Researcher: A tryptophan just before the C-terminus marks this site on a glutaredoxin domain-containing protein from Pentapetalae.

The target is: MDRVRELASKKAAVIFTKSSCYMCHSITQLFYELGASPAVHELDKDAYGREMEWALRSMGCNPSVPAVFIGGKFVGSSKDVISLHVDGSLKQMLMAAKAIWF

The starting nanobody is: QVQLVESGGGLVQPGGSLRLSCVASGFTFSSYNYYWMGWFRQAPGKEREGLSRINNRASGSTSYSDSVKGRFTISRDNAKNTVYLQMNSLKPEDTAVYYCARRDLYSGPEEDEYYWGQGTQVTVSS

Predicted structure:
């Protein structure tokens, strides 16, 4: 069982990060402004962090963090999330996954 | 521990107005900086419906469901630790128990951080 897939399935919104990542913090704050409460997993504090980072890169996440999952499905990194936010799709994805009510 | 107490419910005629209040108390020392408070309702035989929320940031950003946008207004008074729902142009379809809620926003892996009041009945009828 891929640890990334296991963790990403446990909450409606999940973000993989690193402690020093400024964009990771910015994306987390965006989710708070949308009313969501994402689970945040810091790769640099996880014993399997290097393996998880490799898995995220192999899924097409570039840069490897932030890596965003909604409803257990990979969404992308910061540029992908910002693009979805600008066109309104991010809010709809969060509602569909029941990460937010409205 | 957080406690939420709603008031202001009652019987009102169609087209009328009501103002609900929700007083929050019981902050812990470890309370988070990020939360929203909001209003939900539940009519008999229906699922609970989210109506409006307001965050605890200085901006006080609000959100509304389409069902109440333009008729209901959420606000807060930080000095009184109180959130309000001004309900105008009330319709019989607005009849429900109205619940105050708080959601603490933090990066926990699996926990639901909702706090709920006990609810206040709103009845819109002639």
């Amino acid at each position: 069982m891929d640890r990334v897939r296991e963790l990403a399935s446990k909450k409606a919104a999940v973000i993989f990060t690193k402690s020093s990542c400024y964009m990771c913090h910015s994306i987390t704050q965006l989710f708070y402004e949308l009313g969501a409460s994402p689970a945040v997993h810091e790769l640099d504090k996880d014993a399997y962090g290097r393996e998880m980072e490799w898995a995220l890169r192999s899924m097409g996440c570039n840069p490897s963090v932030p890596a965003v999952f909604i409803g257990g499905k990979f969404v992308g990194s910061s540029k992908d999330v910002i693009s979805l936010h600008v066109d309104g799709s991010l809010k709809q994805m969060l509602m569909a996954a029941k990460a937010i009510w409205f | 521990q957080v406690q939420l107490v709603e008031s202001g419910g009652g019987l009102v005629q169609p087209g009328g107005s009501l103002r609900l209040s929700c007083v929050a108390s019981g902050f812990t020392f470890s309370s988070y900086n990020y939360y929203w408070m909001g209003w939900f309702r539940q009519a008999p035989g229906k699922e609970r419906e989210g109506l409006s929320r307001i965050n605890n940031r200085a901006s006080g950003s609000t959100s509304y469901s389409d069902s109440v946008k333009g008729r209901f207004t959420i606000s807060r008074d930080n000095a009184k630790n109180t959130v309000y729902l001004q309900m105008n142009s009330l319709k019989p379809e607005d009849t429900a128990v109205y619940y105050c809620a708080r959601r603490d926003l933090y990066s926990g892996p699996e926990e639901d951080e909702y706090y709920w009041g006990q609810g206040t009945q709103v009845t819109v009828s002639s």

Modeller: That is target Trp101, which meets binder Phe40, Arg48 and Tyr114. All structures here are predicted, and every binding outcome is computed from them rather than measured.

Researcher: In the binder's CDR1, Tyr34 hydrogen-bonds to target Gln29 and rests against it and Tyr32. Is binding impaired by Tyr34→His?

Modeller: No, predicted binding is preserved. Histidine keeps the hydrogen bond and the Tyr32 contact, so a smaller polar ring apparently suffices. Without a gain, the parent, our best design so far, stays.

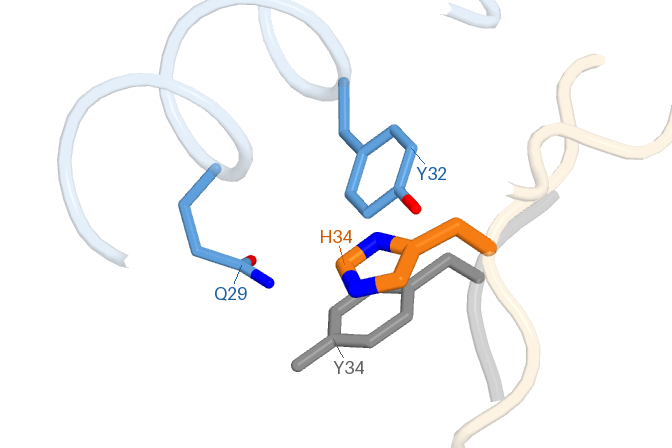
Tyr34→His, with the old side chain gray, the new orange, and target Gln29 and Tyr32 blue. Only one of the repeated predictions is pictured each time, with dashes for its possible hydrogen bonds; the text goes by what most predictions agree on, which may be fewer bonds.

Researcher: CDR3's Leu105 lies against target Tyr32 and Ser37. Would Leu105→Ile compromise the hold?

Modeller: Yes, severely, in the prediction. No reliable binding pose emerges. Perhaps branching next to the backbone fits this loop poorly.

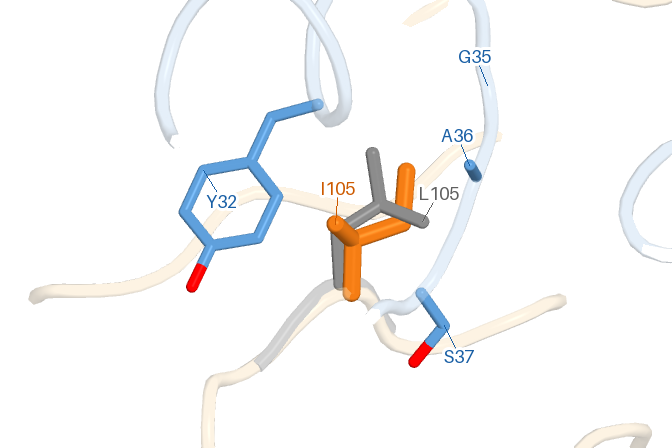
Leu105→Ile beside target Tyr32 and Ser37.

Researcher: Binder Tyr106 hydrogen-bonds through its backbone to target Ser37. Does Tyr106→Phe make the nanobody stickier?

Modeller: No, it is predicted to be far less sticky, with no dependable placement. That backbone contact doesn't explain why removing a hydroxyl costs so much.

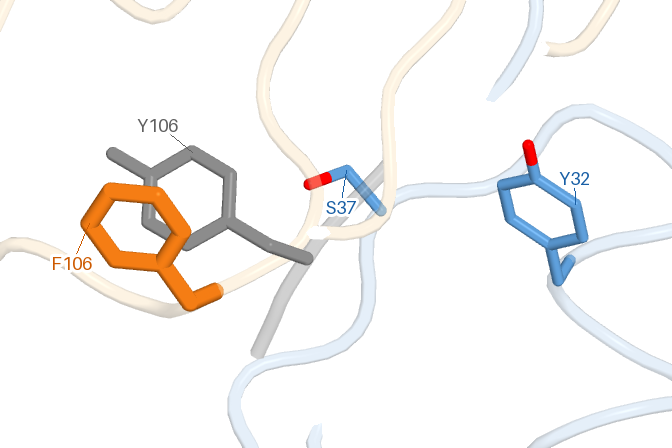
Tyr106→Phe with target Tyr32 and Ser37.

Researcher: CDR3's Ser107 touches target Val40, and their backbones hydrogen-bond. Does Ser107→Arg cost us anything?

Modeller: No cost; computed binding holds. Arginine keeps those contacts and adds a salt bridge to target Glu42, possibly too exposed to water to help. The parent stays.

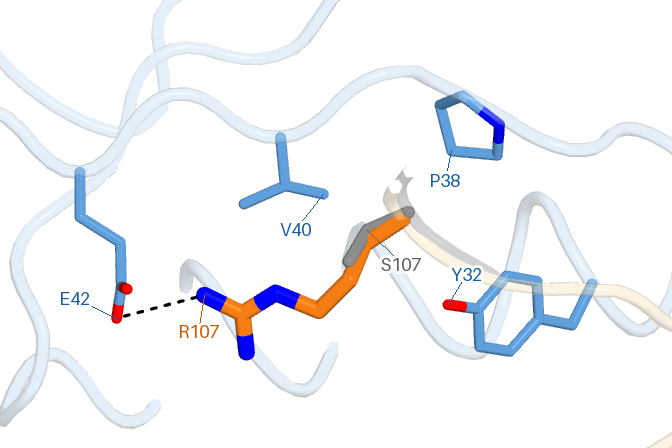
Ser107→Arg near target Val40 and Glu42.

Researcher: Binder Pro109 grazes target Lys10, Lys11 and Ala39, while binder Glu110 brushes Lys11. Changing both along with Leu105, which meets target Tyr32 and Ser37, gives Leu105→Ile/Pro109→Ser/Glu110→Asp. Would dropping it mean missing a better binder?

Modeller: No, drop it; predicted binding declines sharply, and the pose is uncertain. Isoleucine does that alone, so the other changes can't be judged.

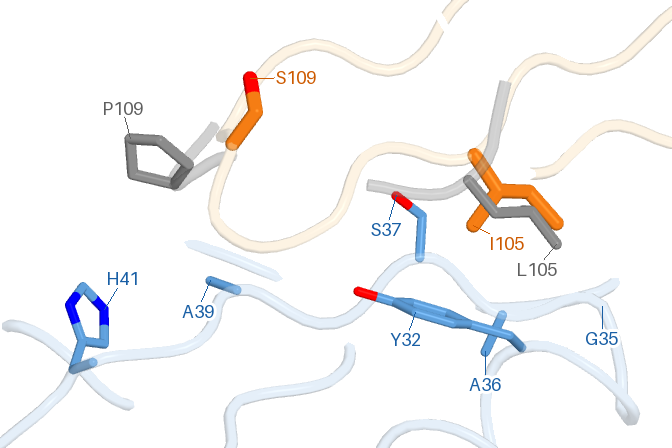
Leu105→Ile and Pro109→Ser with target Tyr32, Ser37, Ala39 and His41.

Researcher: Would Pro109→Glu, replacing just that lightly touching proline, bind weaker than the parent, or stronger?

Modeller: Probably neither; they are modelled as roughly equal, so proline stays. Glutamate touches and hydrogen-bonds to target His41, while binder Arg53 loses its bond to the target's Phe102 backbone. These effects may cancel.

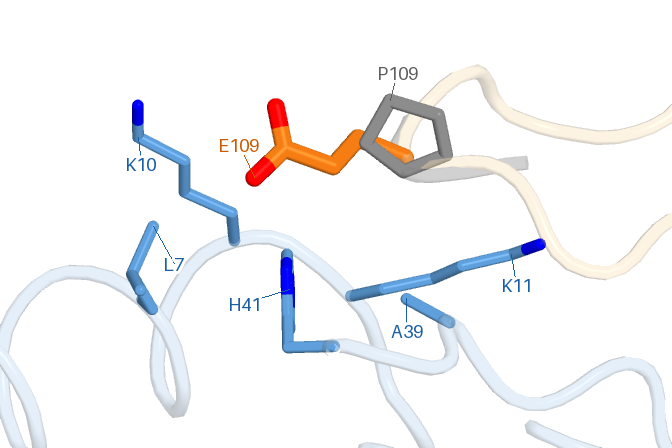
Pro109→Glu among target Lys10, Lys11, Ala39 and His41.

Researcher: CDR1's Trp36 hydrogen-bonds to the target backbone at Gly35, CDR3's Arg103 does so at Gly35 and Ala99, and binder Pro109 still only skims the surface. Is binding impaired by Trp36→Tyr/Arg103→Lys/Pro109→Trp?

Modeller: Not at all; predicted binding is greatly enhanced, and this becomes the parent. Tyr36 rests on Gly35, Lys103 keeps the backbone bonds, and Trp109 spreads across target Leu7, Lys10, Lys11, Val14, Ala39 and His41. A broad ring covering nonpolar side chains and lysine stems plausibly drives the gain, though no variant isolates it.

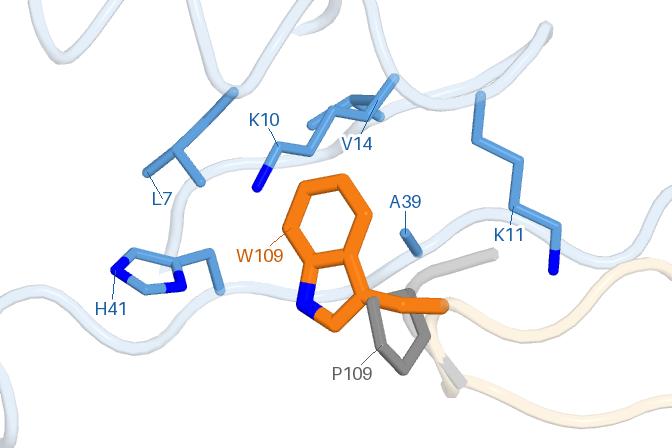
Pro109→Trp with target Leu7, Lys10, Lys11, Val14, Ala39 and His41.

Researcher: Back to binder Tyr106 and its backbone bond to target Ser37. Would Tyr106→Met compromise the hold?

Modeller: Unlikely; the hold is expected to tighten, and methionine is carried forward. It settles against target Tyr32. Binder Leu105 and Ser107 now hydrogen-bond to target Ser37, and Ser107 trades target Val40 for Lys11. Since phenylalanine fares badly here, flexibility may matter more than hydrophobicity alone.

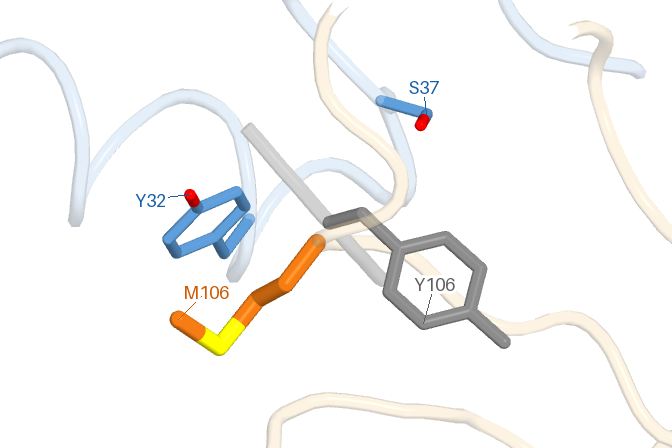
Tyr106→Met beside target Tyr32 and Ser37.

Researcher: The backbone of binder Glu110 now hydrogen-bonds to target Lys11. Does Glu110→Tyr make it stickier?

Modeller: No, about equally sticky by prediction, so the parent stands. The bond persists, presumably because it needs no particular side chain.

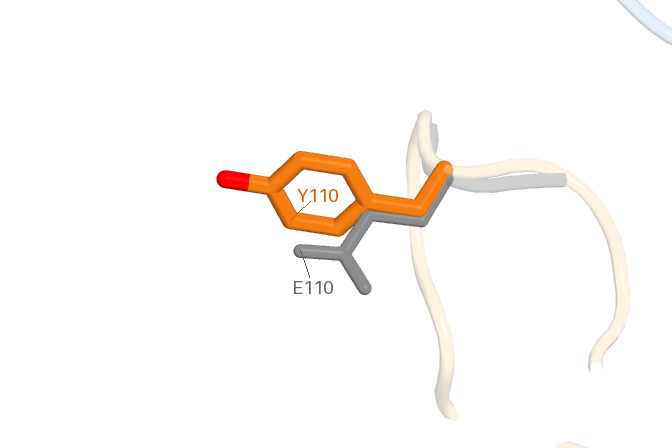
Glu110→Tyr, with no target residue near enough to draw.

Researcher: CDR2's Ala58 has no stable contact, binder Met106 meets target Tyr32, and binder Trp109 covers the patch around target Val14. Does Ala58→Arg/Met106→Tyr/Trp109→Glu cost us anything?

Modeller: Yes, much of the predicted binding is lost. Arg58 finds no steady partner, Tyr106 bonds through its backbone to target Lys11, and Glu109 touches only target His41. Uncovering the patch and undoing the methionine gain probably both contribute.

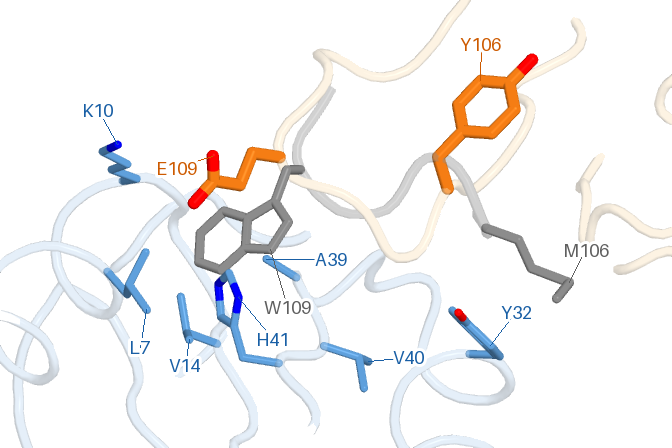
Trp109→Glu and Met106→Tyr with target Leu7, Val14, Tyr32 and His41.

Researcher: Binder Lys103 now only brushes target Ser37 and Ala99. Would skipping Lys103→Leu mean missing a better binder?

Modeller: No; computed binding falls steeply, leaving no trustworthy pose. Leucine cannot donate side-chain hydrogen bonds, which may matter beside the target's backbone carbonyls.

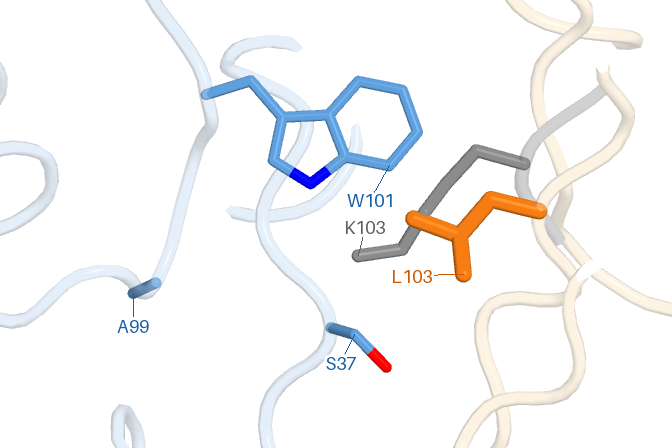
Lys103→Leu near target Ser37, Ala99 and Trp101.

Researcher: CDR2's Arg53 bonds to the target backbone at Leu34 and Phe102 and leans on Phe102. Binder Asn55 grazes target Glu33, and CDR3's Tyr114 hydrogen-bonds to target Trp101. Would Arg53→Val/Asn55→Thr/Tyr114→Pro bind weaker or stronger?

Modeller: Much weaker, the prediction says. Val53 touches target Trp101 and Phe102, Thr55 skims target Tyr32 and Glu33, and Pro114 meets Trp101. Nonpolar contact seems a poor substitute for the lost hydrogen bonds, though no single change can be blamed.

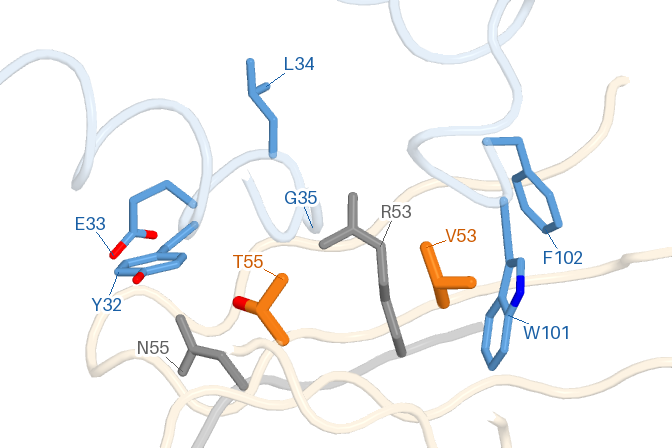
Arg53→Val and Asn55→Thr with target Glu33, Leu34, Trp101 and Phe102.

Researcher: Is binding impaired by Tyr114→Glu alone, replacing that hydrogen-bond partner of target Trp101?

Modeller: Yes, heavily impaired, as modelled. Glutamate still bonds to Trp101 and lies against it, so the bond alone seems insufficient. Charge beside the ring may be costly, and other contacts go, including binder Leu105's bond to target Ser37.

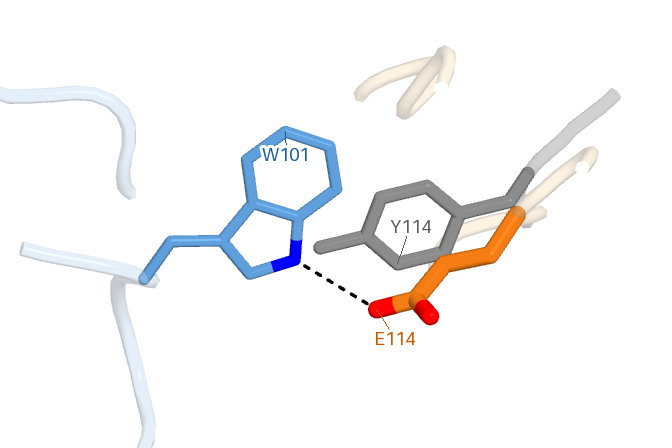
Tyr114→Glu beside target Trp101.

Researcher: Would the neutral Tyr114→Gln, at the same Trp101 contact, compromise the hold?

Modeller: Yes, the predicted hold loosens, though less drastically. Glutamine hardly reaches Trp101, and the Leu105 bond goes again. Tyrosine's ring may help position CDR3 in a way neither replacement can.

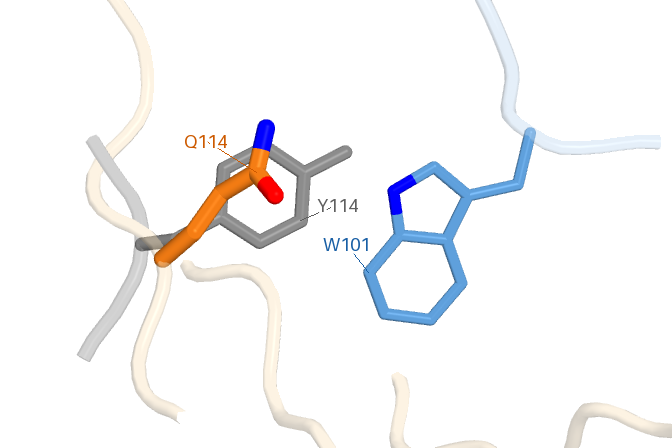
Tyr114→Gln beside target Trp101.

Researcher: Binder Lys103 still sits loosely by target Ser37 and Ala99. Does Lys103→Arg make the nanobody stickier?

Modeller: Yes, stickier in the prediction, and this becomes the parent. The restored arginine hydrogen-bonds to the target backbone at Gly35 and Ala99. Its forked guanidinium probably spans those carbonyls better than lysine, while leucine offers them nothing. So a successful combination can include a change worth undoing.

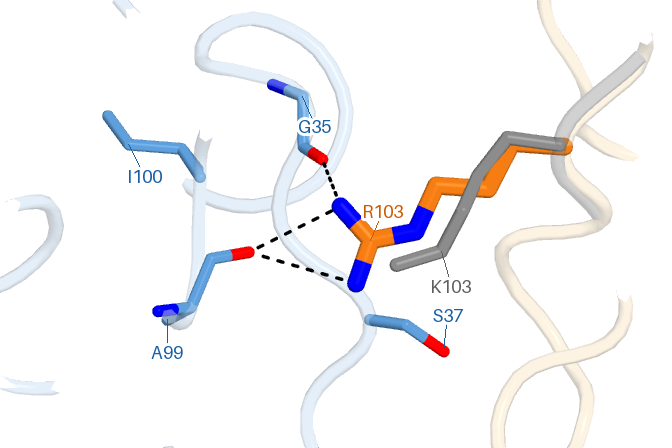
Lys103→Arg with target Gly35, Ser37, Ala99 and Ile100.

Researcher: Binder Tyr34 meets target Gln29 and Tyr32, and binder Trp109 covers its patch, hydrogen-bonding to target His41. CDR3's Asp112 forms a salt bridge with target Lys11 and a hydrogen bond with Ser37. Does Tyr34→Trp/Trp109→Leu/Asp112→Leu cost us anything?

Modeller: Yes, predicted binding drops. Trp34 touches target Gln29, Tyr32 and Glu33 but lacks tyrosine's hydrogen bond, and neither leucine keeps a steady contact. Binder Gly108 and Glu110 also lose their backbone bonds to Lys11. This stretch of CDR3 probably loosens, though the changes can't be separated.

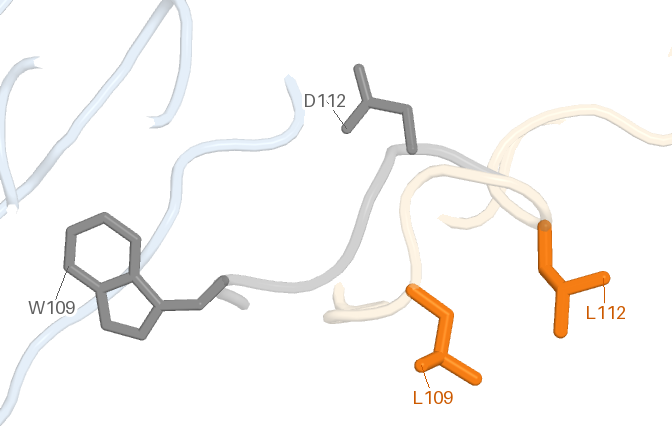
Trp109→Leu and Asp112→Leu, with the old binder overlaid on the new pose and no target residue near enough to draw.

Researcher: Which design is best overall?

Modeller: The one carrying Trp36→Tyr/Tyr106→Met/Pro109→Trp, with Arg103 restored. It is predicted to bind far better than the start, with a confidently modelled interface.

Its sequence is: QVQLVESGGGLVQPGGSLRLSCVASGFTFSSYNYYYMGWFRQAPGKEREGLSRINNRASGSTSYSDSVKGRFTISRDNAKNTVYLQMNSLKPEDTAVYYCARRDLMSGWEEDEYYWGQGTQVTVSS

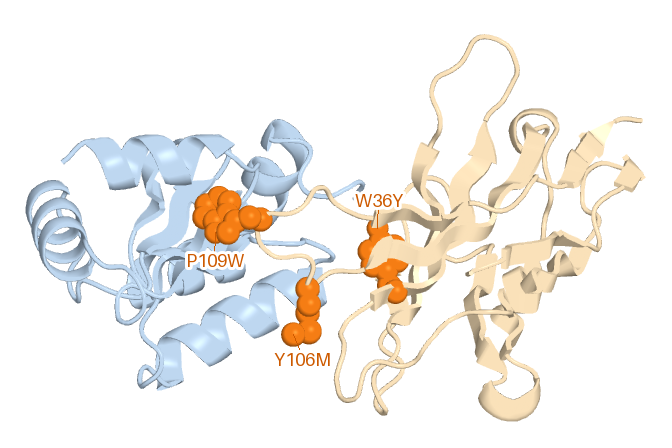
The final complex, with the target pale blue, the binder pale orange, and side chains that differ from the start as orange spheres.

Researcher: What does this target want from a binder?

Modeller: The predictions favor a large aromatic at binder position 109, over target Leu7, Val14, Ala39 and His41, although that evidence comes from combined changes. Single changes support arginine at 103 for the target's backbone carbonyls, leucine at 105 and flexible methionine at 106 against target Tyr32, and tyrosine at 114 beside target Trp101. More tentatively, they favor keeping the polar contacts of binder Arg53 and Asp112.

They disfavor leucine at 103, isoleucine at 105, phenylalanine at 106, and glutamate or glutamine at 114. An extra polar contact, as from arginine at 107 or glutamate at 109, brings no predicted gain by itself.